# Minibinder variants against uridylate kinase

The target is uridylate kinase from *Lactobacillus delbrueckii* subsp. *bulgaricus*.

Target sequence: MSQVKYNRIILKISGEALAGEKGTGIDPTVIKKLAHEIKLVHDMGVQIGVVCGGGNMWRGETGAKLGMERAQADYMGMLATIMNGLALQDGLETAGVQTRLQTSISMRQVAEPYIRRVAISHMEKNRVVIFGGGTGNPYFSTDTTAALRAAEINADVILMAKNGVDGVYTADPNLDPSAKKFAELTQLDMISKGLQVMDRTASSLSMDTHIPLIVFNVNTPGNIKRVVEGENIGTIIRGDK

Starting binder sequence: MTEKEKGANLLFEYFFKFLEKRPKKSREEFKSFLEDMSILFSMINDGASLEEFRKKWNEAMARL

The two are predicted to dock like this:
């Protein structure tokens, strides 16, 4: 019997992580690899919610450059996250993982509406839930969505799956060879050291709900499994105590 | 309504029309849908004219 440290998780995946070498769109090979990594954890009995970003499909600066209203630009971002969710759902179902896509924008023909109690019921039945469409409201990031969903479903942890980044460092390790990775930080440490892993709204919500964050590199095979088993392969960010 | 807002509305229309037909679509047709959506998103990101966008949008709609 596998030992897990975290029984219910939110896995936050950047949209850029889905693009592969092309840098835009959705790379089917990346979807297949990610679906396999999620399957490893799913098969251990871990309850999994997934929040995808949309940056691979919709560049956030585009609305400002084109004079688009902020609200409409944000709805384009929500659509992008739903596209990524559909692709990931397809990959997970192909890998044999039962998956439900819930959206904050009504799409009853292909997705359920997001309903907290229904999401929890799916997870208790060992279905992966993908949360698409952000909060359903403009002005909120996908990191804010991850923090909000984690609080709503009583997740044990938010896993910040980074593309090529394996934690929080004292300085940029690509520019400073003396940079050292933190194994642990408090939210107070983050503030006092001027460090940031998510926007201020998302950070504030995470602090208020006392759900720890783990920043780690998702590109190394098996890393999601290692994190849920309690291995120290990234940076964990906790409340003050 | 600006040209880019009109393009965004057309993108949403294509997206929802595909979803209506999704139970009858093959995996290859789903892959084509993802590629078409990526192209249409890129055209908006890159500031393509509504005329250029609508031409590609019509091709995508014809594949439904």

All structures and effects on binding are computed predictions, not measurements.

## The hydrophobic centre

The first variant of the starting template changes phenylalanine 15 to tryptophan and phenylalanine 41 to leucine. Phe15, in binder helix 1, contacts target Leu79, Ile82, Met83, Leu86 and Met107; Phe41, in helix 2, meets target Met57, Trp58, Met76, Leu79 and Ala80. For predicted binding, the pair is strongly detrimental. No reliable complex emerges. Crowding at position 15 or lost bulk at position 41 could be responsible.

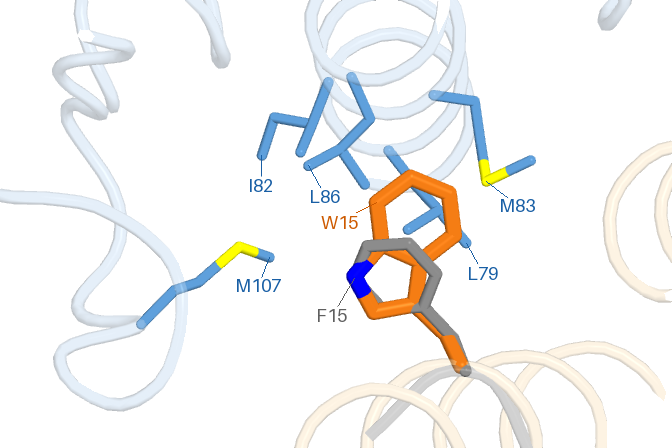
Phenylalanine 15 to tryptophan, overlaid on the template's pose, with the old side chain gray, the new one orange and target Leu79, Ile82, Met83, Leu86 and Met107 blue. Each close-up shows one of several predicted models, with close polar atoms joined by dashes; only those that persist from model to model count as bonds in the text.

In helix 2, methionine 37 to isoleucine accompanies asparagine 45 to phenylalanine. Met37 rests against target Leu79 and Met83, while Asn45 hydrogen-bonds to the target's Met57 backbone and touches Trp58 and Thr62. These swaps are expected to lower affinity sharply. The binder's placement becomes uncertain. Phenylalanine cannot supply asparagine's side-chain hydrogen bond, and branched isoleucine may fit less readily than flexible methionine.

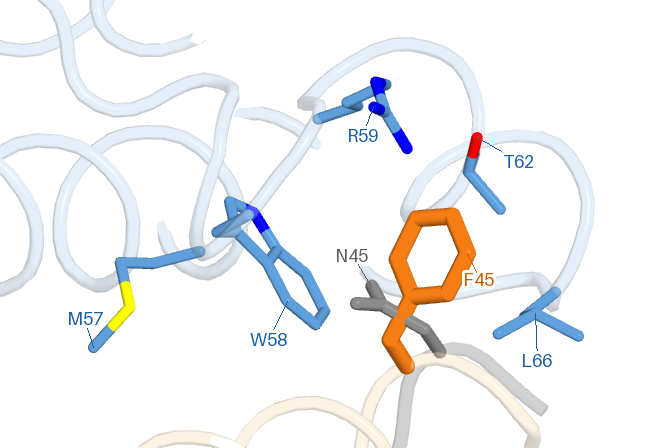
Asparagine 45 to phenylalanine, near target Met57, Trp58 and Thr62.

Phenylalanine 33 to leucine replaces a helix 2 ring that lies against target Met83. According to the structural model, this swap greatly decreases binding. The new contacts cannot be established, but this lone change suggests that hydrophobicity is insufficient here. The ring's size, or its interaction with methionine sulfur, probably matters.

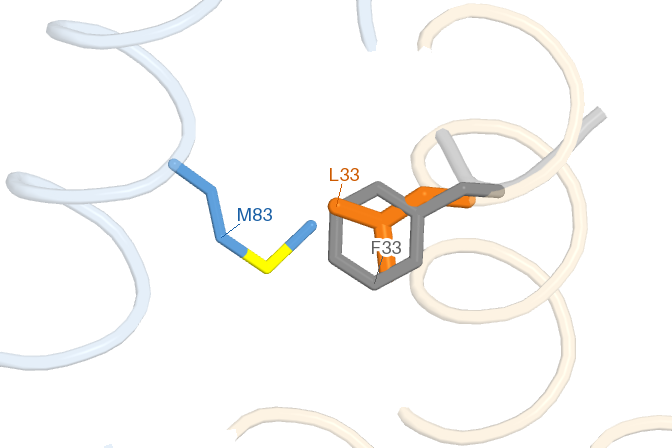
Phenylalanine 33 to leucine, beside target Met83.

The next variant combines phenylalanine 12 to valine with asparagine 45 to aspartate. Phe12, in helix 1, contacts target Tyr75 and Leu79, and Asn45 bonds to the target's Met57 backbone. The prediction is a much worse binder, with no dependable binding geometry. Valine may be too short to replace the ring, and aspartate, like phenylalanine before it at position 45, lacks a side-chain hydrogen-bond donor.

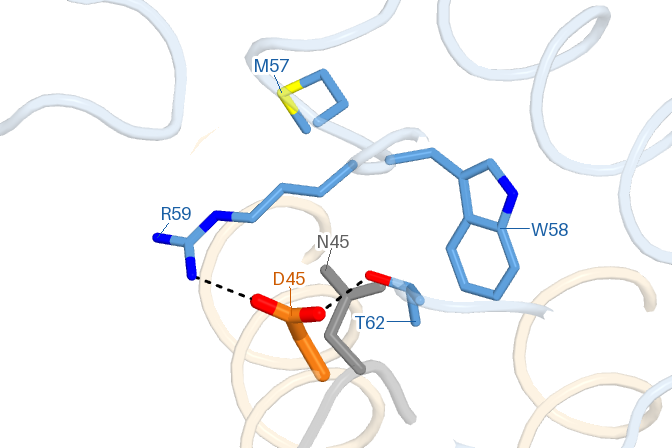
Asparagine 45 to aspartate, with target Met57, Trp58, Arg59 and Thr62.

Leucine 11 to tryptophan enlarges a helix 1 residue that touches target Met76 and Leu79. Its computed effect on binding is severely detrimental. The complex is poorly defined, plausibly because the bulky indole does not fit the space that leucine occupies. The starting design remains the template.

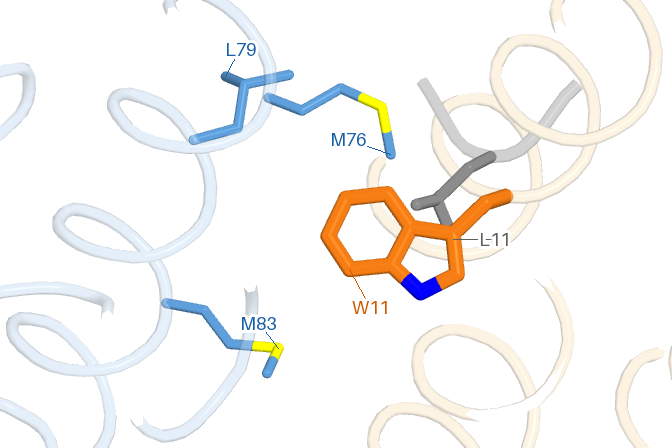
Leucine 11 to tryptophan, among target Met76, Leu79 and Met83.

## The centre and its surroundings

Phenylalanine 30 to leucine is paired with glycine 47 to arginine. Phe30, in helix 2, contacts target Leu86 and Asp90, while loop residue Gly47 only grazes target Leu66. For predicted binding, the pair is roughly neutral, and neither swap is kept. Leu30 retains Asp90 but loses Leu86; Arg47 rests on Leu66 and hydrogen-bonds to the target's Lys65 backbone; binder Phe41 gains target Met83. The gains may offset the loss, or each may matter little.

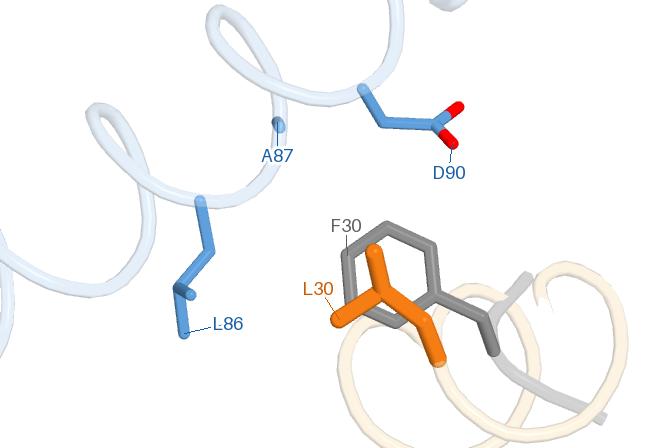
Phenylalanine 30 to leucine, near target Leu86, Ala87 and Asp90.

Another variant changes glutamate 20 to lysine and methionine 37 to phenylalanine. Glu20, in helix 1, brushes target Gln109, and Met37 covers target Leu79 and Met83. Together the swaps are expected to lower affinity greatly. No trustworthy arrangement results. A rigid ring may fit poorly at position 37, although the charge reversal could also contribute.

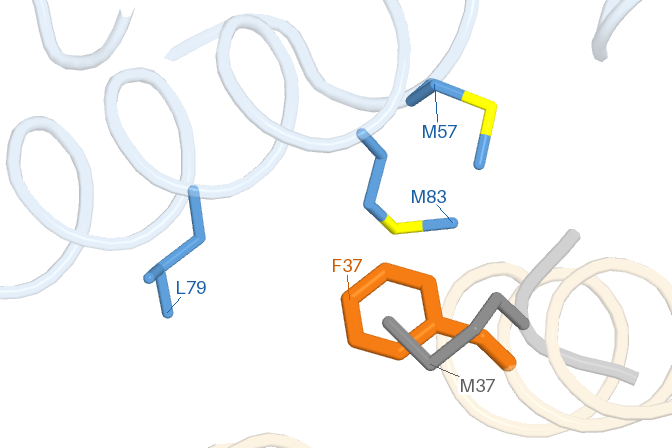
Methionine 37 to phenylalanine, with target Met57, Leu79 and Met83.

Phenylalanine 15 to lysine and methionine 37 to tryptophan alter residues that both touch target Leu79 and Met83. According to the structural model, the combination decreases binding steeply and leaves the binder's position unresolved. Burying a charge among nonpolar residues is a likely cost, as is fitting a large ring beside them.

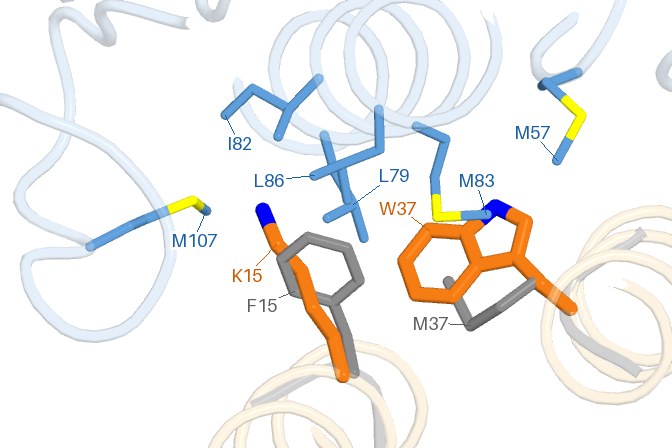
Phenylalanine 15 to lysine and methionine 37 to tryptophan, overlaid on the template's pose near target Leu79, Met83 and Leu86.

Phenylalanine 16 to arginine comes with serine 38 to lysine. Phe16, in helix 1, leans on target Met107; Ser38, in helix 2, lightly contacts target Gly25 and Met57. The modelled result is a far worse binder that cannot be placed reliably. Arginine may sacrifice nonpolar packing, while lysine may need more room than the serine site offers.

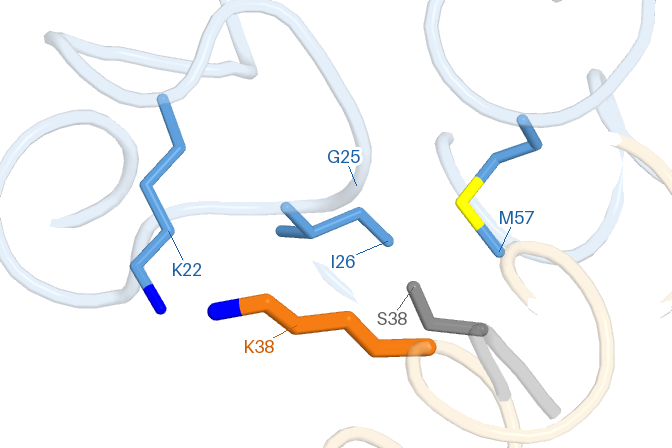
Serine 38 to lysine, near target Lys22, Gly25, Ile26 and Met57.

Serine 26 to aspartate, in a binder loop, joins tryptophan 57 to isoleucine, in helix 3. Neither original residue contacts the target consistently. The computed effect on binding is detrimental, and the bound geometry is uncertain. Interface contacts do not explain this, though the swaps might disturb the binder's own fold.

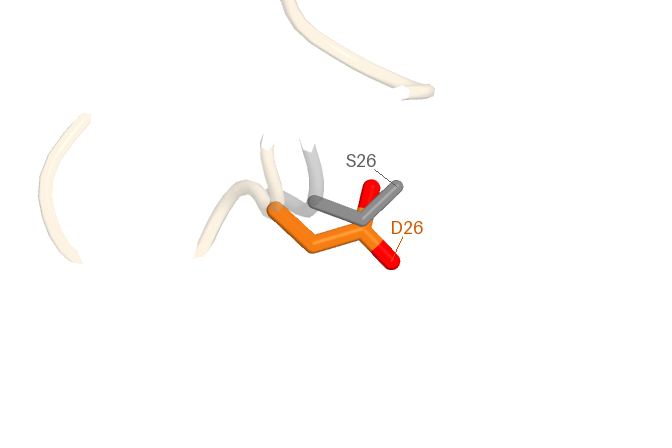
Serine 26 to aspartate, with no target residue near enough to show.

Leucine 11 to glutamine and phenylalanine 12 to leucine change neighbours in helix 1. Both original residues touch target Leu79, with Leu11 also reaching Met76 and Phe12 reaching Tyr75. For predicted binding, the pair is highly detrimental, and the template is again unchanged. Without a credible complex, added polarity at position 11 and the missing ring at position 12 both remain possible causes.

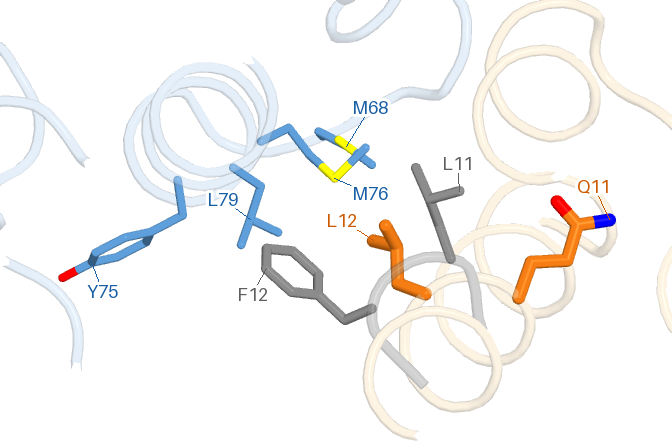
Leucine 11 to glutamine and phenylalanine 12 to leucine, beside target Tyr75, Met76 and Leu79.

## Along helix 1

Glutamate 5 to aspartate shortens a side chain that touches target Gln72 and lies near the similarly charged Glu69. The swap is expected to raise affinity greatly, and it enters the template. Asp5 contacts target Met68, hydrogen-bonds to the Glu69 backbone and uses its own backbone to bond with Gln72. Binder Ala8 also gains contact with Gln72. The like charges remain close, so the benefit probably comes from a snugger, hydrogen-bonded fit rather than relief of repulsion.

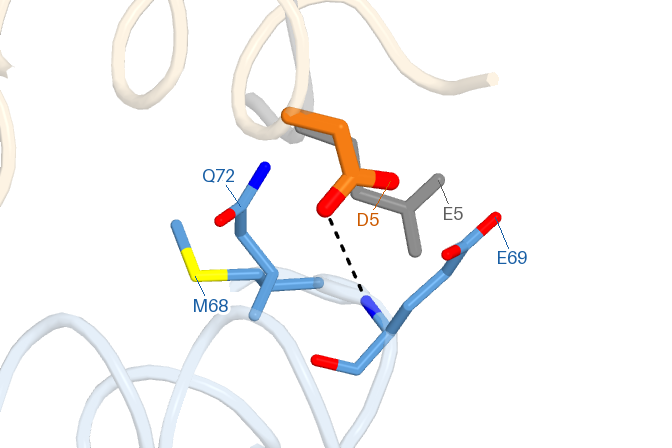
Glutamate 5 to aspartate, with target Met68, Glu69 and Gln72.

On this template, lysine 4 to glutamine is combined with arginine 54 to lysine. Lys4 touches target Leu66, whereas Arg54, in helix 3, has no persistent target contact. According to the structural model, the pair increases binding, and both swaps are kept. Gln4 spans target Leu66 and Met68, binder Ser38 settles against target Met57, and Lys54 stays off the interface. Uncharged glutamine may suit this nonpolar patch better, although its contribution is not isolated.

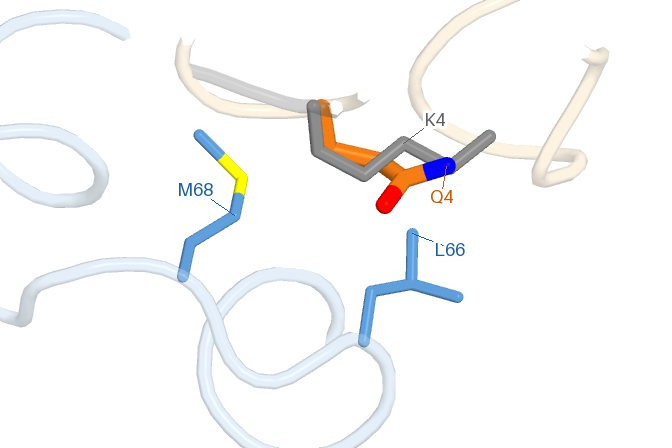
Lysine 4 to glutamine, beside target Leu66 and Met68.

Leucine 19 to methionine accompanies leucine 64 to isoleucine. Leu19, in helix 1, contacts target Val110, while terminal Leu64 has no stable target partner. The prediction is a better binder, which becomes the template. Met19 reaches target Leu86 as well as Val110, and binder Phe15 and Phe16 both gain Val110. Ile64 makes no lasting contact, so methionine's longer reach is the likelier explanation, though the swaps are not tested separately.

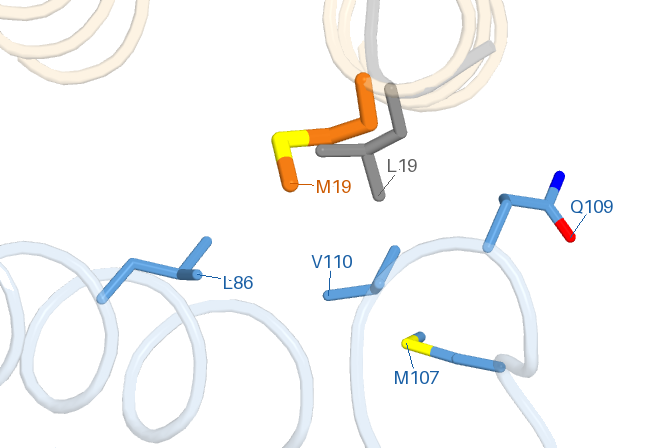
Leucine 19 to methionine, near target Leu86, Met107, Gln109 and Val110.

Alanine 8 to phenylalanine enlarges a helix 1 residue lying against target Gln72 and Met76. Its computed effect on binding is detrimental, and it is not kept. Phe8 adds target Tyr75, but binder Gln4 loses Met68, and Asp5 loses its packing against Glu69 and its backbone hydrogen bond to Gln72. The ring probably props the start of the helix away from the target.

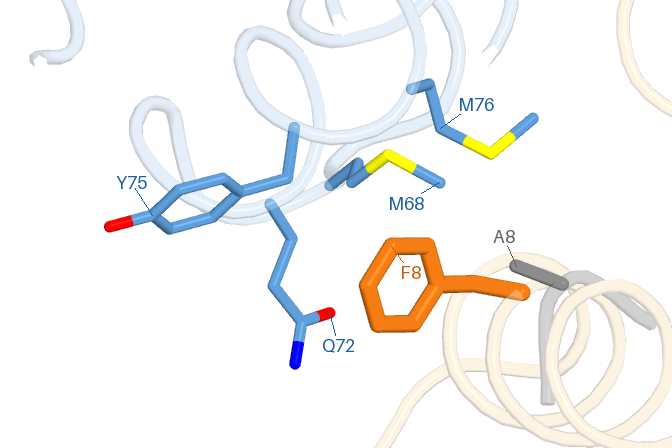
Alanine 8 to phenylalanine, among target Met68, Gln72, Tyr75 and Met76.

## The whole interface

The best design carries lysine 4 to glutamine, glutamate 5 to aspartate, leucine 19 to methionine, arginine 54 to lysine and leucine 64 to isoleucine. It is predicted to bind far better than the start, through a confidently modelled interface.

Final binder sequence: MTEQDKGANLLFEYFFKFMEKRPKKSREEFKSFLEDMSILFSMINDGASLEEFKKKWNEAMARI

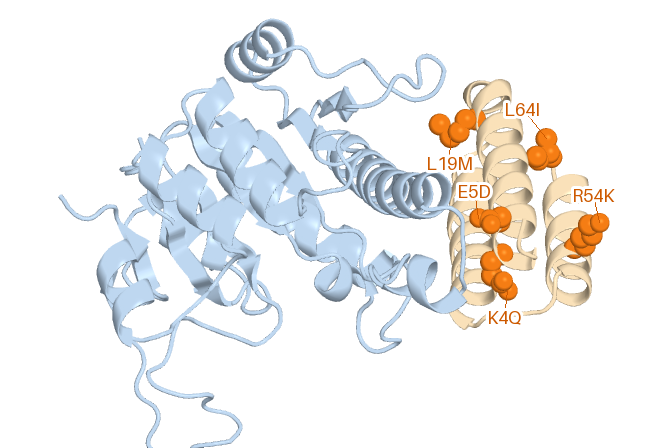
The final complex, with the target pale blue, the binder pale orange and side chains that differ from the start as orange spheres.

The predictions favor a closely fitted nonpolar face over target Met76, Leu79, Met83 and Leu86, extending to Trp58 and Val110. The binder supplies this with phenylalanines 12, 15, 16, 33 and 41, plus Leu11 and Met37. Single swaps support keeping the ring at position 33 and modest bulk at position 11; evidence for the others comes from paired changes. Position 30 appears to tolerate leucine, at least alongside Arg47.

Around this face, the predictions favor short, hydrogen-bonding aspartate at position 5 and small alanine at position 8, with less direct support for glutamine at 4 and methionine at 19. The final model also has hydrogen bonds from binder Asn9 to target Gln72 and from Asn45 to the target's Met57 backbone, while binder Arg27 and Asp46 form salt bridges with target Asp90 and Arg59, respectively. The predictions argue against adding charge to the nonpolar face, shrinking its central rings, or enlarging side chains where helix 1 already lies close to the target.